Side-chain replacements in a nanobody directed at a helix-turn-helix domain from Pseudomonadota

Target helix-turn-helix domain: MNTIQASKLFESLSSPIRLAIFQQLTAAGSTGMIAGDLAKQLNLAPNNVSFHLKSLLHSGLVRVVQEGRHMRYFAELDLMMALTHFLTQNCCSQTGESCQ

Starting nanobody (VHH): QVQLQESGGGLVQPGGSLTLSCAASGYTFEDYAMGWFRQAPGKENEGVAAIYPGTGYETYADSVKGRFTISRDNAKDTVYLRMNSLKPEDTAIYYCASQLGGGLRRSGYRYWGQGTQVTVSS

Predicted starting complex, target first:
């Protein structure tokens, strides 16, 4: 991961609403959530949640699977872990200390 | 109508190289993650490589890391898989796929190509 890629991911997460949606999806884990449940959990209008989900899908931080009549959303944790690794990859390399 | 069309498969000797292409049409290519999957005889379909929309971040299966490179050309609506240091265990039908979002998990991939055969044999 390079600086340009990481910057684009941070831009996608820079909204308090998108960050909250992402955190709900990480907490849901492999179960995921439908947009209606996200809207209820966050006390947001469904159109507002759908607008923000489109941005998260475009960045790749969220993926979606069609489940009958519903779309089920999941956090893309592999990409988030890659961003976390990018941020911490050199923080302790010169001293040999663990970054906790 | 969305179409994904693979090309570039064939017979190659162990240690050889091959480049697969996948031409996409009928949708906004740059908004989708693109992935390569493969299915060997008697085995399940597995993710090989994926390239995310927006960022262009690449992810690889451990078995191909360092040997395979995925890339995309949004101007040509095409994704590529450059395969180097090919081994007999790389023999499979290779599928191009696309989804909203990203990663190597096949469950989210909505659109699939018909596949192209890669055979690594002396």
């Amino acid at each position: 991961m390079n600086t340009i890629q990481a910057s684009k991911l941070f831009e996608s997460l820079s909204s308090p609403i998108r960050l909250a949606i992402f955190q709900q999806l990480t907490a849901a884990g492999s179960t995921g959530m439908i947009a209606g449940d996200l809207a209820k959990q966050l006390n947001l209008a469904p159109n507002n949640v759908s607008f923000h989900l489109k941005s998260l899908l475009h960045s790749g931080l969220v993926r979606v699977v069609q489940e009958g009549r519903h779309m089920r959303y999941f956090a893309e944790l592999d990409l988030m872990m890659a961003l976390t690794h990018f941020l911490t990859q050199n923080c302790c390399s010169q001293t040999g200390e663990s970054c906790q | 109508q969305v179409q994904l069309q693979e090309s570039g498969g064939g017979l190659v000797q162990p240690g050889g190289s091959l480049t697969l292409s996948c031409a996409a049409s009928g949708y906004t290519f740059e908004d989708y993650a693109m992935g390569w999957f493969r299915q060997a005889p008697g085995k399940e379909n597995e993710g090989v490589a994926a390239i995310y929309p927006g960022t262009g971040y690449e992810t690889y299966a451990d078995s191909v890391k360092g040997r395979f490179t995925i890339s995309r050309d949004n101007a040509k609506d095409t994704v590529y898989l450059r395969m180097n240091s090919l081994k007999p265990e790389d023999t499979a039908i290779y599928y191009c796929a696309s989804q909203l979002g990203g990663g190597l998990r096949r469950s989210g991939y909505r659109y699939w190509g018909q596949g192209t055969q890669v055979t690594v044999s002396s």

The site comprised helical target residues (including Gln5, Lys8, Leu9, Leu57, His58, Asp78, Leu79 and Ala82), strand residues (Arg63 to Gln66, and Met71) and the loop residues Met1, Gly60 and Glu76. The starting binder engaged it mainly through Tyr52, Gly54, Thr55 and Tyr57 of CDR2, while its CDR3 residue Arg105 lay near the like-charged target Arg63. Numbering is sequential along each chain and follows no antibody scheme.

All structures and binding outcomes described here were predicted by computation, and none was measured. Each design carried replacements in the binder and was compared with the reference, the best design up to that point.

The Tyr52Arg + Ser107Tyr mutant was predicted to bind about as avidly as the starting reference. In CDR2, Tyr52 had hydrogen-bonded to target Glu76 and rested against Gly60 and Leu79; arginine formed a salt bridge with Glu76 and still reached Leu79. In CDR3, Ser107 had only grazed the target, whereas tyrosine met Val65 and hydrogen-bonded to Glu67. Binder Leu100 and Arg110 also gained hydrogen bonds, but the added contacts brought no net advantage, and neither replacement was kept.

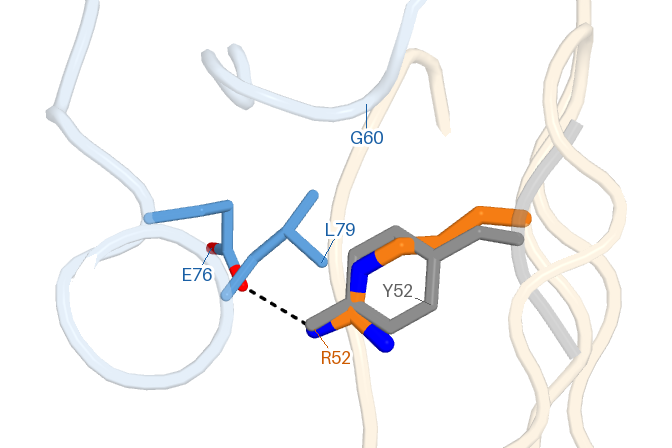
Tyr52Arg is shown with target Gly60, Glu76 and Leu79, with the old side chain gray, the new one orange and target residues blue. Here and below, any dashes link polar atoms that lie close in one sampled model; the description keeps to bonds found in a majority of the models.

With Pro53Gln + Gln99Trp, the modelled complex was far more stable. Both original residues, in CDR2 and CDR3 respectively, had made only glancing contact. Gln53 now hydrogen-bonded to the backbone of target Leu57, and Trp99 lay against target Val64 and bonded to its backbone. Both new side chains carry hydrogen-bond donors, which probably suited exposed main-chain groups, although this design could not apportion the gain. It became the reference.

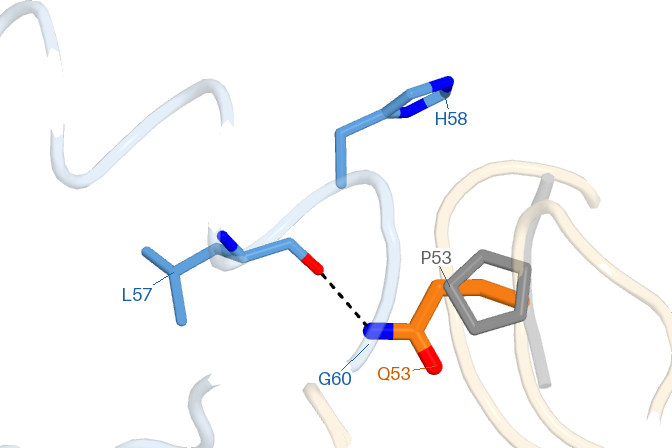
Pro53Gln is shown with target Leu57, His58 and Gly60.

The Trp99Val change greatly hurt predicted binding. Valine scarcely reached target Val64 and could not reproduce the hydrogen bond to its backbone, and binder Arg105 lost its packing against target Arg63. This single replacement suggested that the size of the indole, its donor group or both mattered. Trp99 was retained.

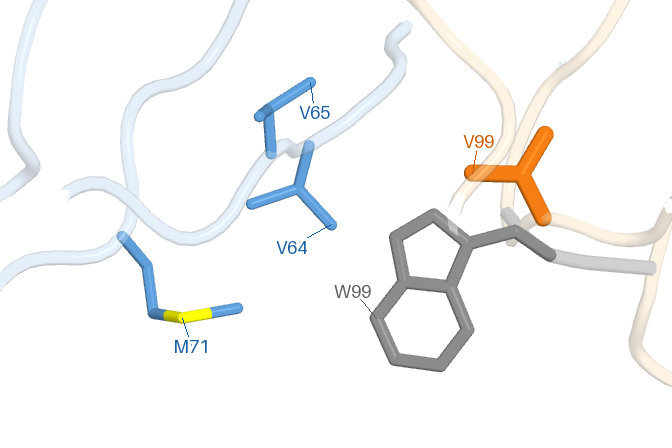
Trp99Val is shown with target Val64, Val65 and Met71.

The Leu100Tyr mutant was expected to bind more avidly than the reference. In CDR3, Leu100 had touched target Val64 and shared a main-chain hydrogen bond with it. Tyrosine gave up that bond but extended across Leu57, His58 and Val64, so broader coverage by the aromatic ring apparently outweighed the loss. This design, carrying Gln53, Trp99 and Tyr100, became the reference.

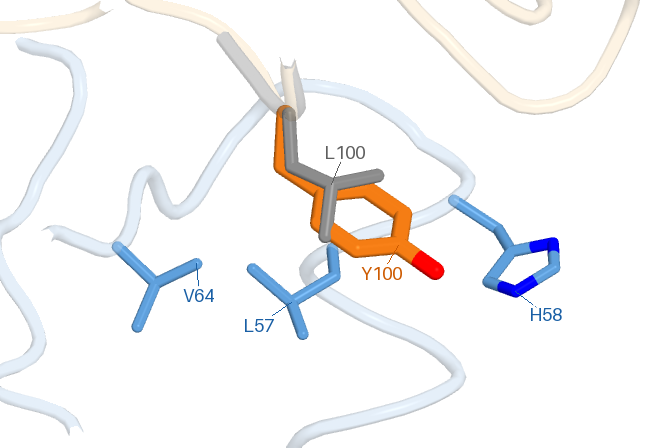
Leu100Tyr is shown with target Leu57, His58 and Val64.

When the binder acquired Tyr52Trp, the computed complex was about as stable as before. Tryptophan preserved the hydrogen bond to target Glu76 and the packing against Glu76 and Leu79, and it also touched Asp78. One aromatic donor seemed able to stand in for another. The reference kept Tyr52.

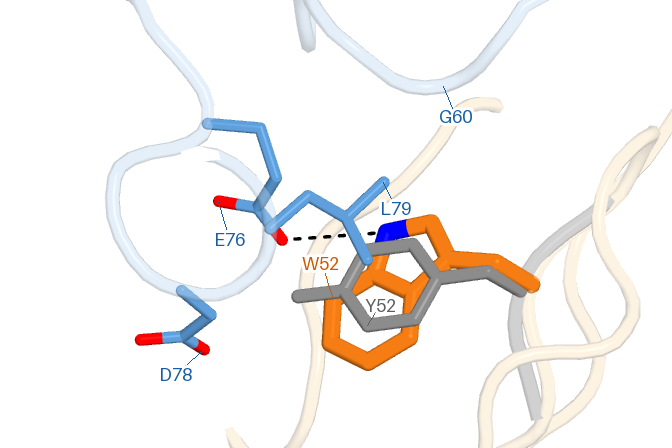
Tyr52Trp is shown with target Gly60, Glu76, Asp78 and Leu79.

The Tyr52Asn + Gly102Ser change severely hurt predicted binding. Asparagine, probably too short, lost the bond to target Glu76 and only brushed Ser59, Gly60 and Leu79. Position 102 in CDR3 remained marginal to the interface, while binder Arg105 lost its salt bridge with target Asp78. The two effects could not be separated, and both replacements were discarded.

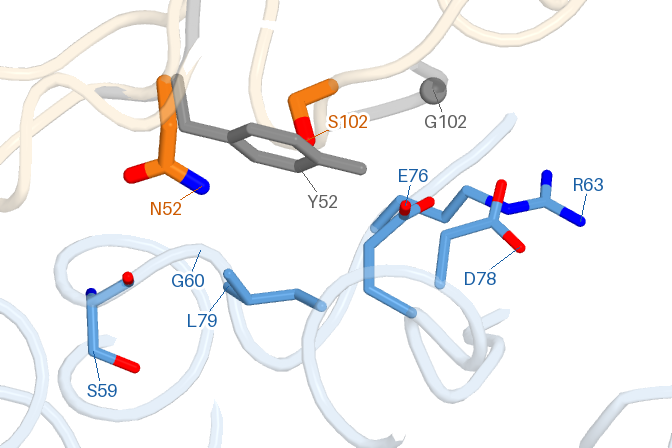
Tyr52Asn + Gly102Ser is shown with target Ser59, Gly60, Arg63, Glu76, Asp78 and Leu79.

The Tyr52Lys + Gly56Tyr mutant was predicted to bind far less avidly than the reference. It removed the ring beside target Glu76 and Leu79 and added bulk at a CDR2 glycine that had skimmed target Gln5. The binder could not be placed reliably, so no new contacts were available to explain the result. The reference was unchanged.

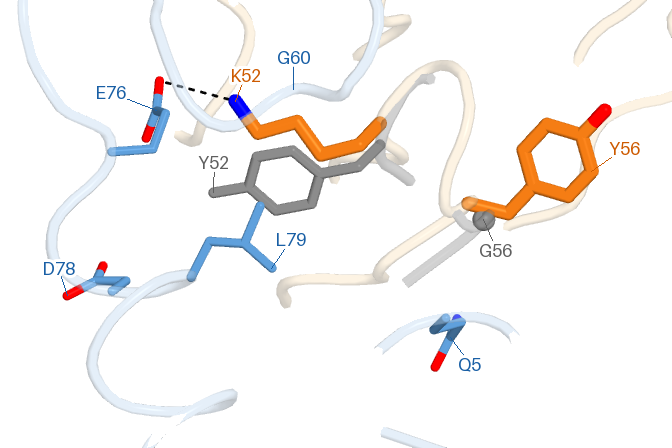
Tyr52Lys + Gly56Tyr is shown with target Gln5, Gly60, Glu76, Asp78 and Leu79.

With Gln53Tyr, the modelled complex was far less stable. Tyrosine still lay against target His58, but the hydrogen bond to the Leu57 backbone was gone. A rigid ring presumably could not position a donor where the flexible amide had. Gln53 was retained.

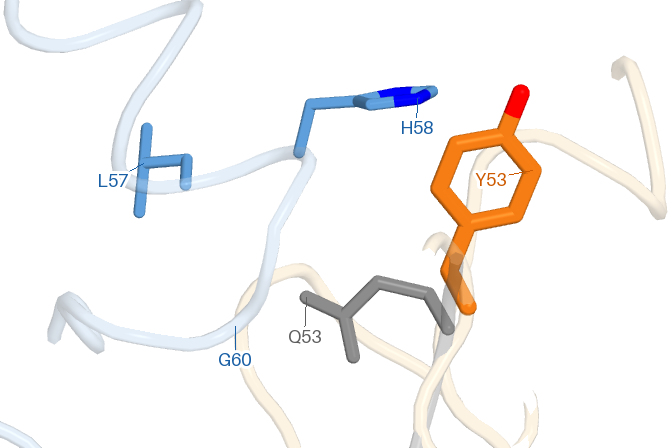
Gln53Tyr is shown with target Leu57, His58 and Gly60.

The Tyr52Ile change was computed to hurt binding greatly. Isoleucine maintained contact with target Leu79 but neither touched nor bonded to Glu76, and the backbone of binder Gly54 lost its hydrogen bond to target Lys8. Hydrophobic contact with Leu79 alone thus appeared insufficient, and Tyr52 stayed.

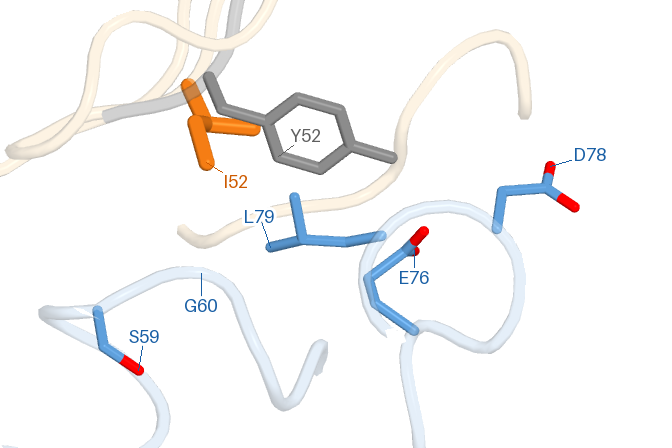
Tyr52Ile is shown with target Ser59, Gly60, Glu76, Asp78 and Leu79.

The Gly54Thr + Gly103Tyr mutant was expected to bind less avidly than the reference. Thr54 kept the backbone bond to target Lys8, added packing against it and hydrogen-bonded to the His58 backbone. In CDR3, Tyr103 met target Asp78, whereas glycine had only grazed Glu76. These gains did not explain the decline, though either glycine may have permitted a favorable loop shape. Both glycines were kept.

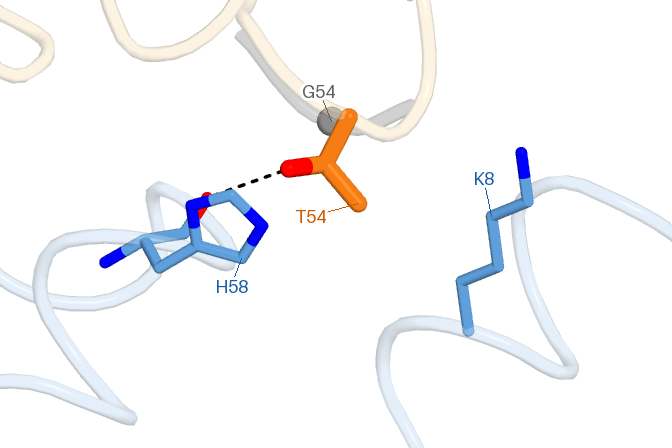
Gly54Thr is shown with target Lys8 and His58.

When the binder acquired Gln53Lys + Tyr100Leu, the predicted complex was far less stable. Both original side chains had engaged target Leu57 and His58, and no dependable arrangement emerged without them. Leucine had already fared worse than tyrosine at position 100, but the share due to lysine remained unknown. Neither replacement was adopted.

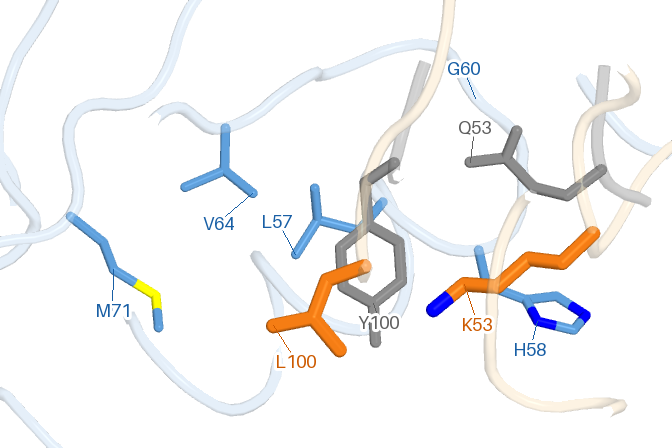
Gln53Lys + Tyr100Leu is shown with target Leu57, His58, Gly60, Val64 and Met71.

The Tyr100Arg change hurt predicted binding. Arginine retained contact with target Val64 but, like leucine earlier, did not cover Leu57 and His58. This supported the inference that the ring was useful because it spanned helix and strand. Tyr100 was retained.

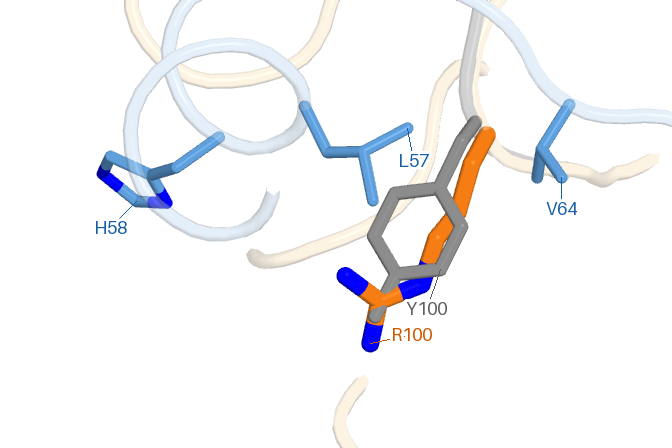
Tyr100Arg is shown with target Leu57, His58 and Val64.

The Gly56Ile + Gly103Ala mutant was predicted to bind far less avidly than the reference. The glycines had made only faint contact with target Gln5 and Glu76, respectively, and the mutant yielded no trustworthy placement from which to read contacts. Crowding or restricted backbone geometry in either loop was a possible cause. The reference stood.

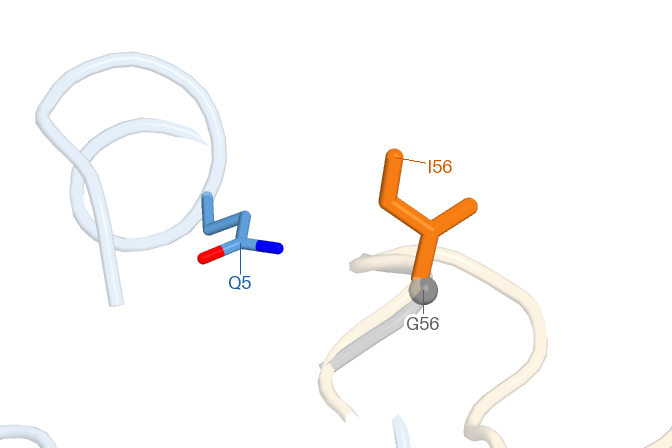
Gly56Ile is shown with target Gln5.

With Tyr100Ala + Arg110Gln, the computed complex was far less stable. Alanine touched target Val64 and formed a main-chain bond with it but left Leu57 and His58, while position 110 in CDR3 stayed peripheral. Binder Trp99 lost its bond and packing at Val64 and met Gln66 instead, and binder Gly54 lost its bond to Lys8. New contacts from binder Asp31 to target His58 and from binder Gln53 to target Gly60 evidently did not compensate. The design was set aside.

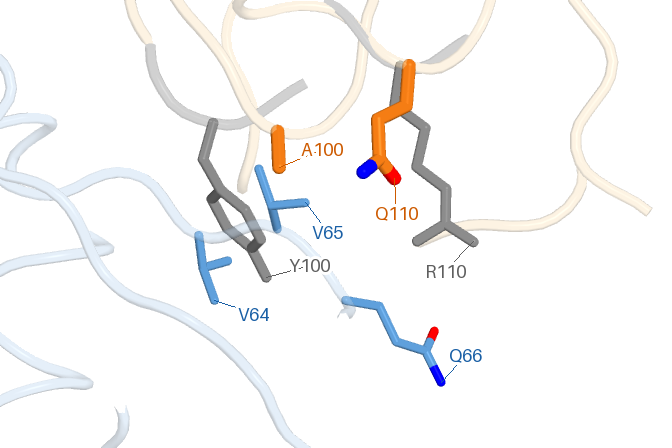
Tyr100Ala + Arg110Gln is shown with target Val64, Val65 and Gln66, with the old binder laid onto the new pose.

The Gln53Pro + Arg110Gln change hurt modelled binding. Proline sat against target His58 and Gly60 but had no donor for the Leu57 backbone, and Gln110 made no persistent contact. Binder Trp99 again lost its hold on target Val64, although Tyr100 gained a main-chain bond there and binder Ser107 bonded to target Arg63. The result was consistent with a role for Gln53 without isolating it, and neither replacement was kept.

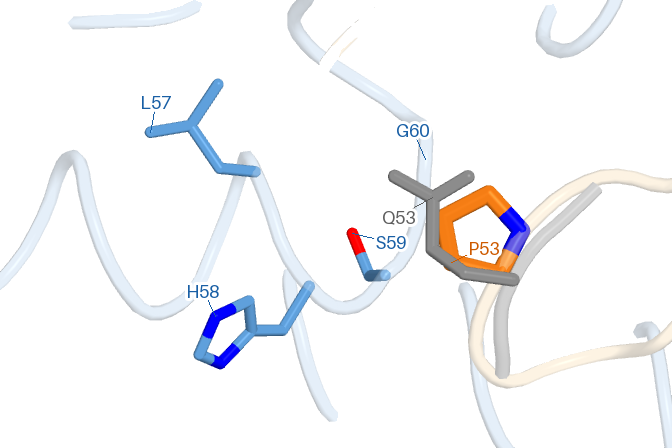
Gln53Pro is shown with target Leu57, His58, Ser59 and Gly60.

The Tyr52Phe + Tyr100Asn mutant was expected to bind far less avidly than the reference. Phenylalanine still lay against target Glu76 and Leu79 but lacked the hydroxyl to bond with Glu76. Asn100 touched target Leu57 and Val64 but not His58, and binder Trp99 lost both its bond and its packing at Val64. Any of these losses could have contributed, and the reference was retained.

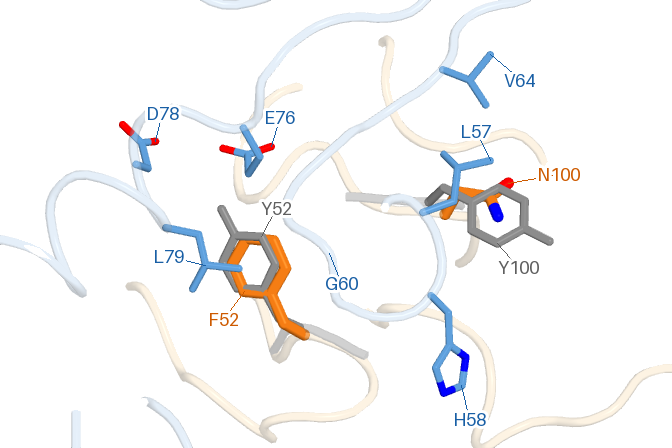
Tyr52Phe + Tyr100Asn is shown with target Leu57, His58, Gly60, Val64, Glu76, Asp78 and Leu79.

The best design overall was Pro53Gln + Gln99Trp + Leu100Tyr. It was predicted to bind far better than the starting nanobody, and its interface was modelled with moderate confidence.

Final nanobody: QVQLQESGGGLVQPGGSLTLSCAASGYTFEDYAMGWFRQAPGKENEGVAAIYQGTGYETYADSVKGRFTISRDNAKDTVYLRMNSLKPEDTAIYYCASWYGGGLRRSGYRYWGQGTQVTVSS

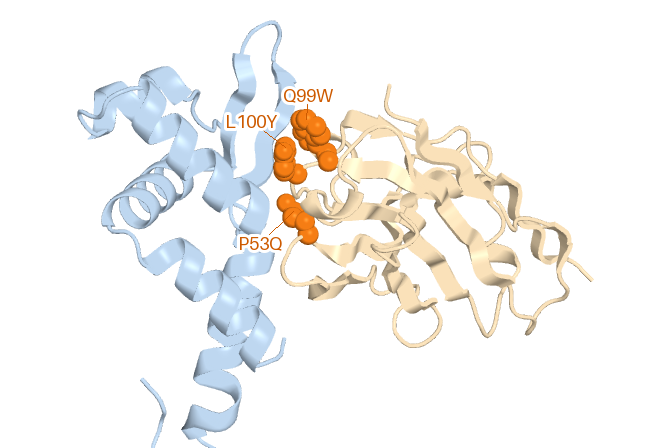
The final complex is shown with the target pale blue, the binder pale orange and the side chains that differ from the start as orange spheres.

Taken together, the predictions favored an interface carried by binder positions 52, 53, 99 and 100. Position 52 called for a side chain that both bonded to target Glu76 and reached Leu79, as tyrosine and tryptophan did, and as arginine did in a paired replacement. Glutamine was preferred at 53 and tryptophan at 99, where they bonded to the target backbone at Leu57 and Val64, respectively. At 100, the preference was for a tyrosine ring spanning target Leu57, His58 and Val64. Around this core, binder Thr55 and Tyr57 covered target Met1, Gln5, Leu9, Leu79 and Ala82, and binder Arg105 formed salt bridges with Glu76 and Asp78, although these binder positions were never varied.

The predictions disfavored short or purely nonpolar side chains at 52, tyrosine at 53, valine at 99 and the nonaromatic residues tried at 100. Less certainly, because the evidence came only from paired replacements, they also favored leaving binder Arg110 and the glycines at 54, 56, 102 and 103 in place, even where larger residues offered additional contacts.